# Reading an interface through its mutants: a nanobody on a bacterial nucleotidyltransferase domain

## The starting design and how it sits

The target is a nucleotidyltransferase domain-containing protein from bacteria, and the binder is a nanobody, a single antibody domain that reaches its partner mainly through three loops, CDR1 to CDR3. Every pose and every binding outcome below was computed by structure prediction; none was measured in a laboratory. Residues are numbered sequentially along each chain.

Target sequence: MVENQTGQPDQAEPRRYDALAAAEHIPEMVDRIVAAFDPAKIILFGSHARGDAHRWSDVDLLVVFDEAVDIREMTVAIRRVLRDIPAPKDIVVTDTAHLAEHGREIGTVFRPALRTGRVLYERT

Starting binder sequence: QVQLVESGGGLVQAGGSLRLSCAASGSISNSYLGGWYRQAPGKQRELVAAIFSAGFTLYADSVKGRFTLSRDNAKNTVYLQMNSLKPEDTAVYYCNVRSGGTYWGQGTQVTVSS

In silico complex, binder last:
């Protein structure tokens, strides 16, 4: 598939798959995930949430569902709908019950996501 | 469906200010994702600012500290306050709303003279 967008960043004009900063793609990522999978919540975490990301930093998203899902299959499905967005991504899938039970455990990805993450979407 | 009405563009001298408005009407949720993109001639469209449904705001590095995005949920309107404008801010600015679909405004020209 031929990419229809070619951009020229303000810096040196590299011939890269990512002409825009990774953060500029976050609104579209959220929109696609909500439209395709109807999650309960999406939380931005990692360097973009802390404010210390560089333009190539992974966009780290925690996607929370109301009910238990097959984590592996849901992660693959989410990555598939985002595959043509030219930004590096790290997708973590969980559910509300698992997050409530384990979200404060030291050493899990959930604890920093809940402490310093930014909620981007929450179903009302 | 959703219809968007943009206003507030125009010509301004460098260092000046403009306020863009984007009023959304139709079938939208109270927690829609709203934002502004811009496109200068010969360049690809780029994000300026987005306000997510949960209230978090995100800005392009080039506008941080100068532009402020806000949302009035009672009027389904997002505002972009643009201060300390520079000639490189010259572009067509497009409102974007994501609520059960993706909707774009018609675009409003912002021209910053030196």
């Amino acid at each position: 598939m031929v990419e229809n967008q070619t951009g020229q960043p303000d810096q040196a004009e590299p011939r890269r798959y990512d002409a825009l900063a990774a953060a500029e793609h976050i609104p579209e990522m959220v929109d696609r995930i909500v439209a395709a999978f109807d999650p309960a919540k999406i939380i931005l975490f990692g360097s973009h949430a802390r404010g210390d990301a560089h333009r190539w930093s992974d966009v780290d998203l925690l996607v929370v569902f109301d009910e238990a899902v097959d984590i592996r299959e849901m992660t693959v499905a989410i990555r598939r709908v985002l595959r043509d967005i030219p930004a590096p991504k790290d997708i973590v899938v969980t559910d509300t019950a698992h997050l409530a039970e384990h979200g404060r455990e030291i050493g899990t990805v959930f604890r920093p996501a809940l402490r310093t993450g930014r909620v981007l979407y929450e179903r009302t | 469906q959703v219809q968007l009405v943009e206003s507030g563009g125009g010509l301004v001298q460098a260092g000046g200010s403009l306020r863009l408005s984007c009023a959304a009407s139709g079938s939208i949720s109270n927690s829609y994702l709203g934002g502004w993109y811009r496109q200068a001639p010969g360049k690809q469209r780029e994000l300026v600012a987005a306000i997510f449904s949960a209230g978090f705001t995100l800005y392009a590095d080039s506008v941080k500290g100068r532009f402020t995005l806000s949302r009035d949920n009672a009027k389904n309107t997002v505002y972009l306050q643009m201060n300390s404008l520079k000639p490189e801010d010259t572009a067509v600015y497009y409102c974007n709303v994501r609520s059960g679909g993706t909707y774009w405004g018609q675009g409003t020209q912002v021209t910053v003279s030196s």

In the modelled complex, the nanobody covered a helical surface of the target (E24 to D31) and a neighboring strand (R118 to Y121). CDR2 did much of the work. Binder F52 lay against target I26, P27, V30 and L120; S53 hydrogen-bonded through its side chain to the backbone of L120; A54 paired backbone to backbone with L120 and also touched V119; F56 covered R118 and L120. From CDR1, L33 rested on P27. From CDR3, R98 formed a salt bridge with D31 and also contacted E28. In the framework, L47 contacted E24, partly through a backbone hydrogen bond, while E46 sat near that same acid with like charge.

## The CDR2 aromatics and their neighbors

The first mutant combined F52→V, F56→Y and L58→I. The two phenylalanines made the contacts just described, and L58 lightly met A23 and I26. For binding to the target, the set was predicted to be strongly harmful. No dependable pose emerged, so there were no new contacts to read. Valine is smaller than phenylalanine and has no ring, which may have left the F52 site poorly filled.

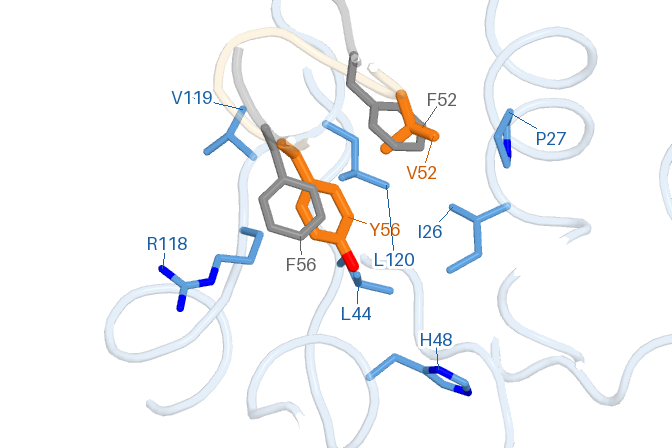
F52→V and F56→Y, with old side chains in gray, new ones in orange and target residues, including I26, P27, R118 and L120, in blue; the variant is laid onto the earlier design's pose. These views use one predicted model apiece and draw its polar contacts as dashes; the text follows the consensus of the predictions, so the two can differ.

The second mutant carried S31→Y and F52→L. S31, in CDR1, had no steady contact with the target; F52 had its four. Predicted binding was evaluated for the pair, which hurt it badly. Again the model gave no trustworthy placement. Leucine is greasy but lacks the aromatic face of phenylalanine, a plausible part of the loss, though the bulky new tyrosine could also have contributed.

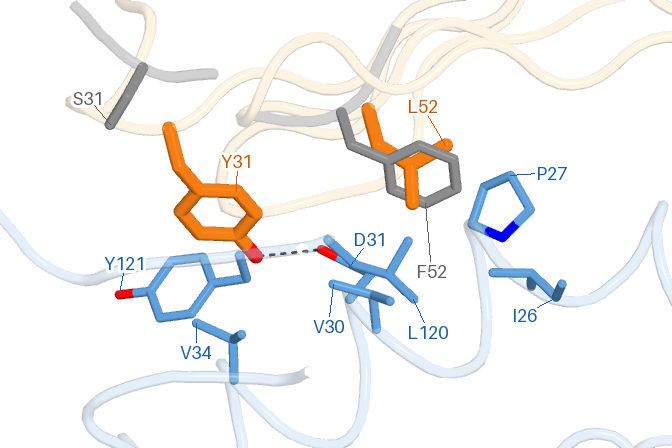
S31→Y and F52→L, near target residues I26, P27, V30, L120 and Y121.

Next came S31→M, F52→R and R98→L, which altered the idle S31, the central aromatic and the arginine facing E28 and D31. Computed verdict: a severely impaired binder. The pose could not be settled. The mutant put a charge where F52 had met mostly nonpolar residues and removed one that had faced two acids; either change could plausibly hurt.

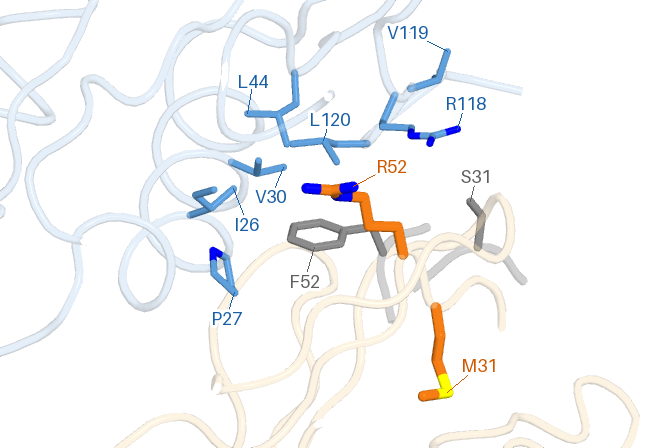
S31→M and F52→R, near target residues I26, P27, V30 and L120, with the variant laid onto the earlier design's pose.

The fourth mutant paired F52→G with T102→V. T102, in CDR3, made only slight contact with D31. The thing to know about this pair is that it was predicted to weaken the interaction greatly. No reliable pose was found. Glycine has no side chain with which to replace the phenylalanine's contacts, which probably mattered more than the change at lightly placed T102.

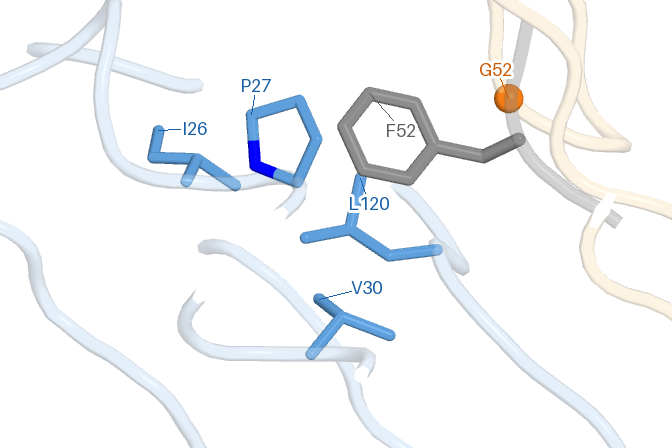
F52→G, near target residues I26, P27, V30 and L120.

## The edge of CDR2, and CDR3 against the acids

The fifth mutant joined F56→Y, at the ring over R118 and L120, to R98→K, at the salt bridge with D31. Predicted binding stayed put, and the starting design remained the running best. Y56 kept both of its predecessor's contacts. K98 touched P27, E28 and D31, with its salt bridge now to E28, while L47 lost its backbone hydrogen bond to E24. Both replacements preserved the main character of the originals, one aromatic and one positively charged, which may explain the tie.

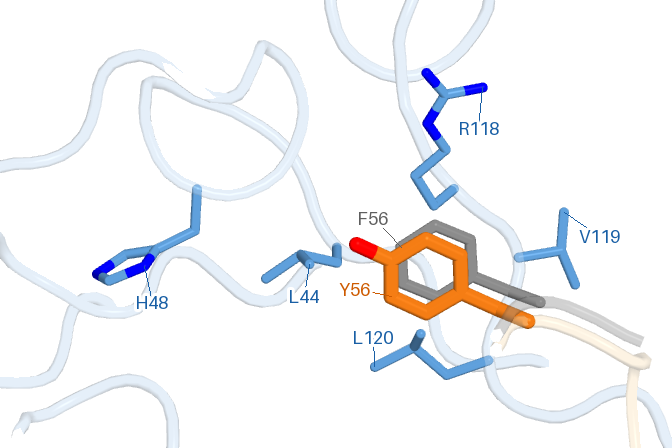
F56→Y, near target residues L44, H48, R118, V119 and L120.

S31→P and T102→N followed, at two positions with little or no contact. For binding to the target, the pair was predicted to be inconsequential, and the running best did not change. The pose shifted: Y32 gained contacts with V30 and Y121 and a hydrogen bond to D31, but A54 lost its backbone pairing and packing with L120, and L47 its hydrogen bond to E24. The gains and losses may have offset each other.

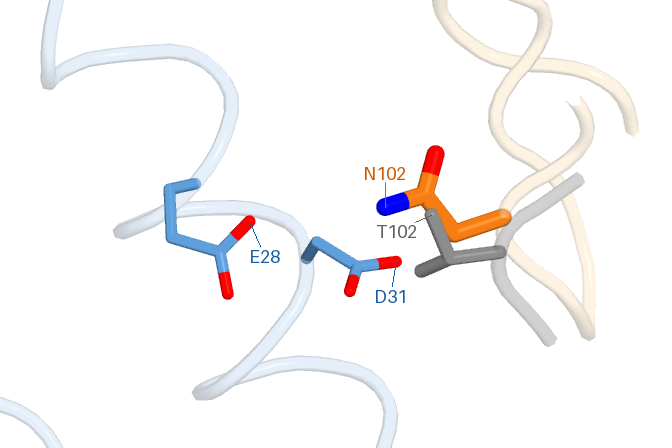
T102→N, near target residues E28 and D31.

## CDR1 and CDR2 together

The next mutant carried L33→I, F52→N and L58→I, affecting the contact with P27, the central aromatic and the light contact with A23 and I26. Predicted binding was evaluated for the trio, which hurt it severely. No pose could be trusted. Asparagine is polar and smaller than phenylalanine, a poor match for the largely nonpolar surroundings of F52.

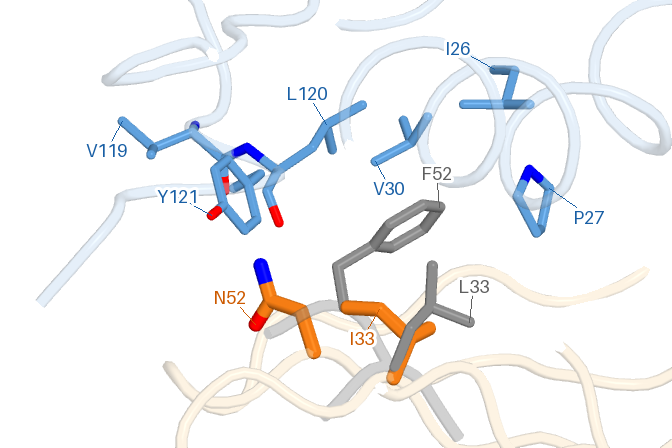
L33→I and F52→N, near target residues I26, P27, V30 and L120, with the variant laid onto the earlier design's pose.

Then came S53→A, F56→I and L58→F. S53 had held the backbone of L120, F56 had covered R118 and L120, and L58 had sat at the margin. Computed verdict: a much impaired binder. The pose was again unresolved. Alanine cannot make the side-chain hydrogen bond that serine made, one likely cost among three simultaneous changes.

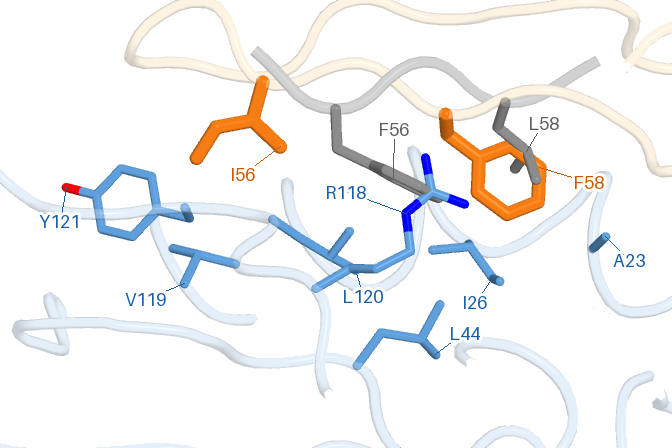
F56→I and L58→F, near target residues A23, I26, R118 and L120.

F52→I and S53→P changed adjacent residues, the central ring and the serine bonded to L120. The thing to know about this pair is that it was predicted to weaken the interaction drastically, without a dependable pose. Isoleucine has no aromatic ring and proline no side-chain hydrogen-bonding group, so both old roles were probably lost.

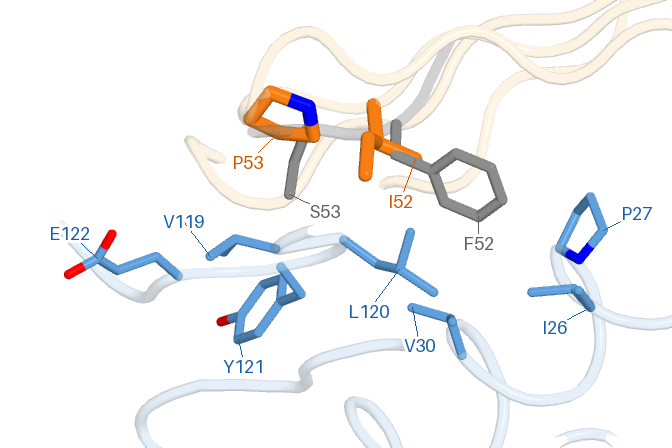
F52→I and S53→P, near target residues I26, P27, V30 and L120, with the variant laid onto the earlier design's pose.

The following mutant combined L33→R, F56→Y and T57→I. L33 had rested on P27 and F56 on R118 and L120, while T57 had no steady contact. Predicted binding went down sharply. The binder moved to a different site, where R33 formed a salt bridge with E67 and Y56 met E73 and M74. A charged arginine in place of a greasy leucine may have favored that move.

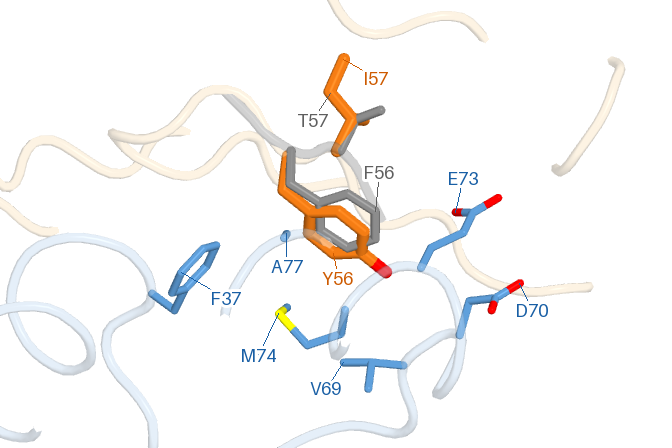
F56→Y and T57→I, near target residues E73 and M74, with the old binder laid onto the new pose.

A54→N and T57→I came next; A54 had paired with L120 through its backbone and touched V119. For binding to the target, this pair was predicted to be harmful, though less drastically than many of its predecessors. N54 hydrogen-bonded through its side chain to the backbone of V119 but lost the pairing with L120, and L58 gained contact with I26 as the pose shifted. Asparagine's greater bulk may have disturbed the close fit.

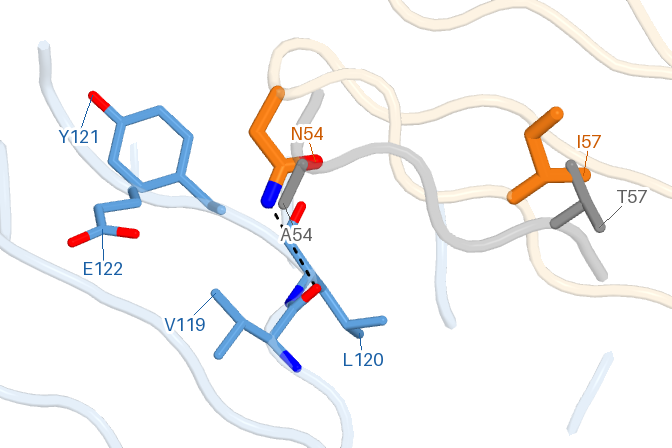
A54→N and T57→I, near target residues V119, L120, Y121 and E122.

## CDR1 beside the strand

This mutant carried S31→R and Y32→A, neither old residue having a steady contact. Predicted binding was evaluated for the pair, which helped it, so R31 and A32 both entered the running best. R31 hydrogen-bonded to Y121 and packed against it, despite lying near the like-charged R123. A32 touched nothing steadily, L33 added V30, and L47 lost its hydrogen bond to E24. The new contacts with Y121 may have helped, but the two mutations were not separated.

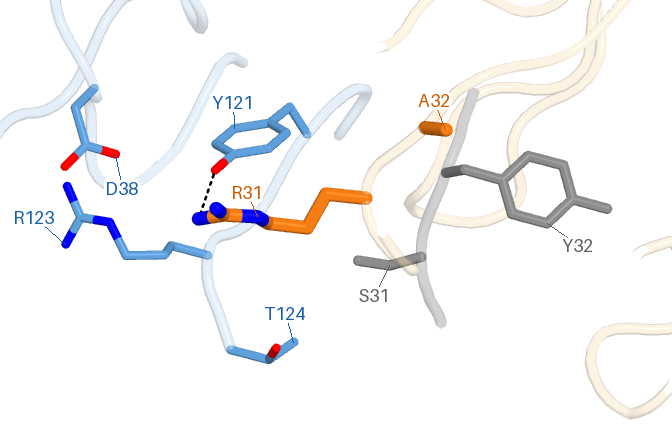
S31→R and Y32→A, near target residues D38, Y121, R123 and T124.

## Backbone pairing and the CDR3 anchor

A54→E and G101→S were made on that new background, where A54 touched V119, L120 and Y121 and paired with L120, and G101 made a backbone hydrogen bond to D31. Computed verdict: a far poorer binder. E54 ended near E122, S101 had no steady contact, and R31 lost Y121. Placing an acid beside another acid was probably unfavorable.

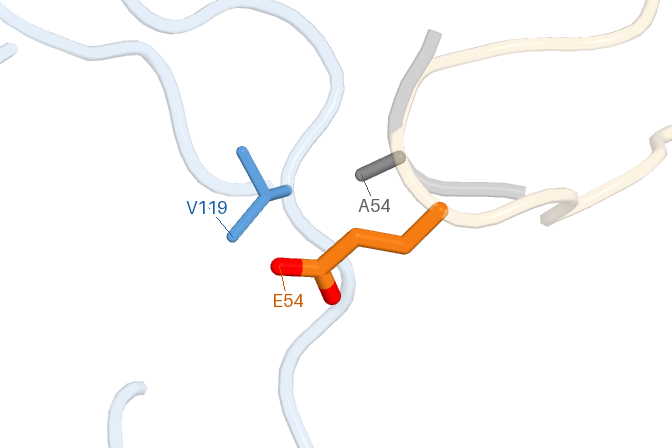
A54→E, near target residue V119, with the old binder laid onto the new pose.

L58→I and R98→Y followed. L58 lightly met A23 and P27; R98 lay against P27, E28 and D31. The thing to know about this pair is that it was predicted to weaken the interaction severely. Y98 kept all three neighbors and S53 regained its bond to L120, but R31 lost its hydrogen bond to Y121. Tyrosine lacks arginine's positive charge, a likely handicap beside two acids, though the contacts do not fully explain so large a drop.

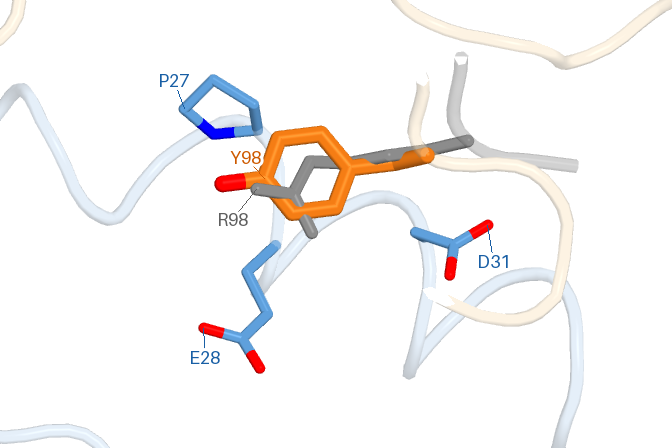
R98→Y, near target residues P27, E28 and D31.

## The CDR2 face once more

F52→L, S53→H and F56→Q changed the ring at I26, P27, V30 and L120, a serine now only grazing the strand, and the ring at R118 and L120. Predicted binding went down steeply, with no reliable pose. Both aromatic rings that had faced the target were gone, the simplest explanation available.

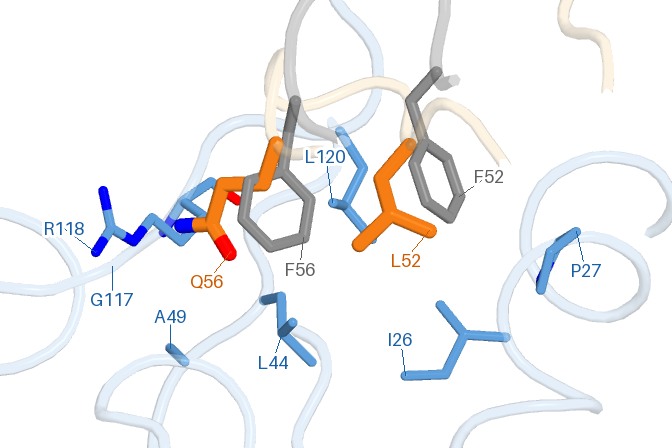
F52→L and F56→Q, near target residues I26, P27, R118 and L120, with the variant laid onto the earlier design's pose.

## CDR1 and the strand pairing

The next mutant combined R31→S, L33→M and A54→S. R31 had bonded to Y121, L33 had touched P27 and V30, and A54 had paired with L120. For binding to the target, the set was predicted to be beneficial, and all three mutations were carried forward, with A32 retained. S31 still touched Y121, M33 added D31, and S54 kept the backbone pairing while its side chain hydrogen-bonded to the backbone of V119 and L120. Serine is small yet polar, which may suit position 54, but the credit cannot be divided among the three.

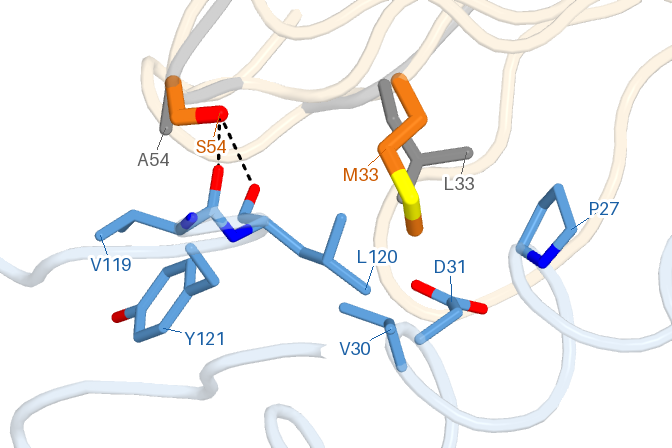
L33→M and A54→S, near target residues P27, V30, D31, V119, L120 and Y121.

## The best design and what this target wants

That last mutant was the best overall, predicted to bind far better than the starting design. It differs from the start by Y32→A, L33→M and A54→S.

Final binder sequence: QVQLVESGGGLVQAGGSLRLSCAASGSISNSAMGGWYRQAPGKQRELVAAIFSSGFTLYADSVKGRFTLSRDNAKNTVYLQMNSLKPEDTAVYYCNVRSGGTYWGQGTQVTVSS

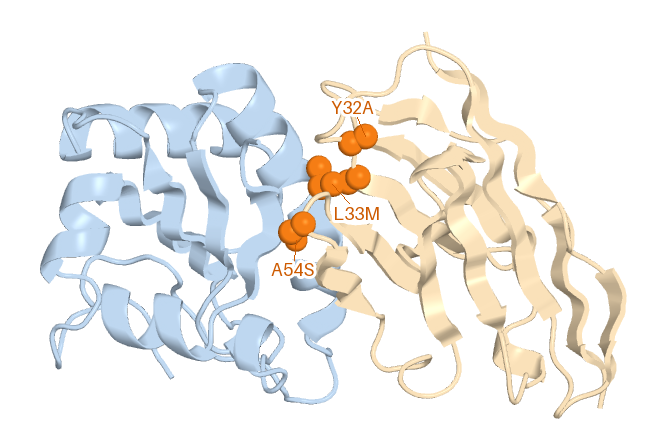
The whole final complex, with the target in pale blue, the binder in pale orange and the side chains that differ from the start as orange spheres.

The predictions favor a large aromatic at position 52, against target I26, P27, V30 and L120. Every replacement there (V, L, R, G, N, I) came with a large predicted loss, although always alongside other mutations. Position 56 also appears to want an aromatic: tyrosine was tolerated beside R98→K, while isoleucine and glutamine appeared only in failing sets.

Position 54 favors a small residue that preserves the backbone pairing with L120. Serine did so in the best design; asparagine and glutamate lost it. At 53, keeping serine is the cautious choice, since alanine, proline and histidine all appeared in much weaker mutants.

Position 98 favors a positive charge facing E28 and D31, where arginine and lysine served but leucine and tyrosine came with large losses. G100 and G101 give backbone hydrogen bonds to D31 in the final model, and the one change at G101 accompanied a loss. Position 33 favors an uncharged, greasy side chain against P27 and V30, with methionine in the best design. Position 31 is more forgiving, and arginine there proved dispensable in the company of the final changes.

What to avoid, then, is shrinking or charging the site of F52, placing acid at 54, or removing the positive charge at 98. Where mutations came together, these remain inferences to be tested one change at a time.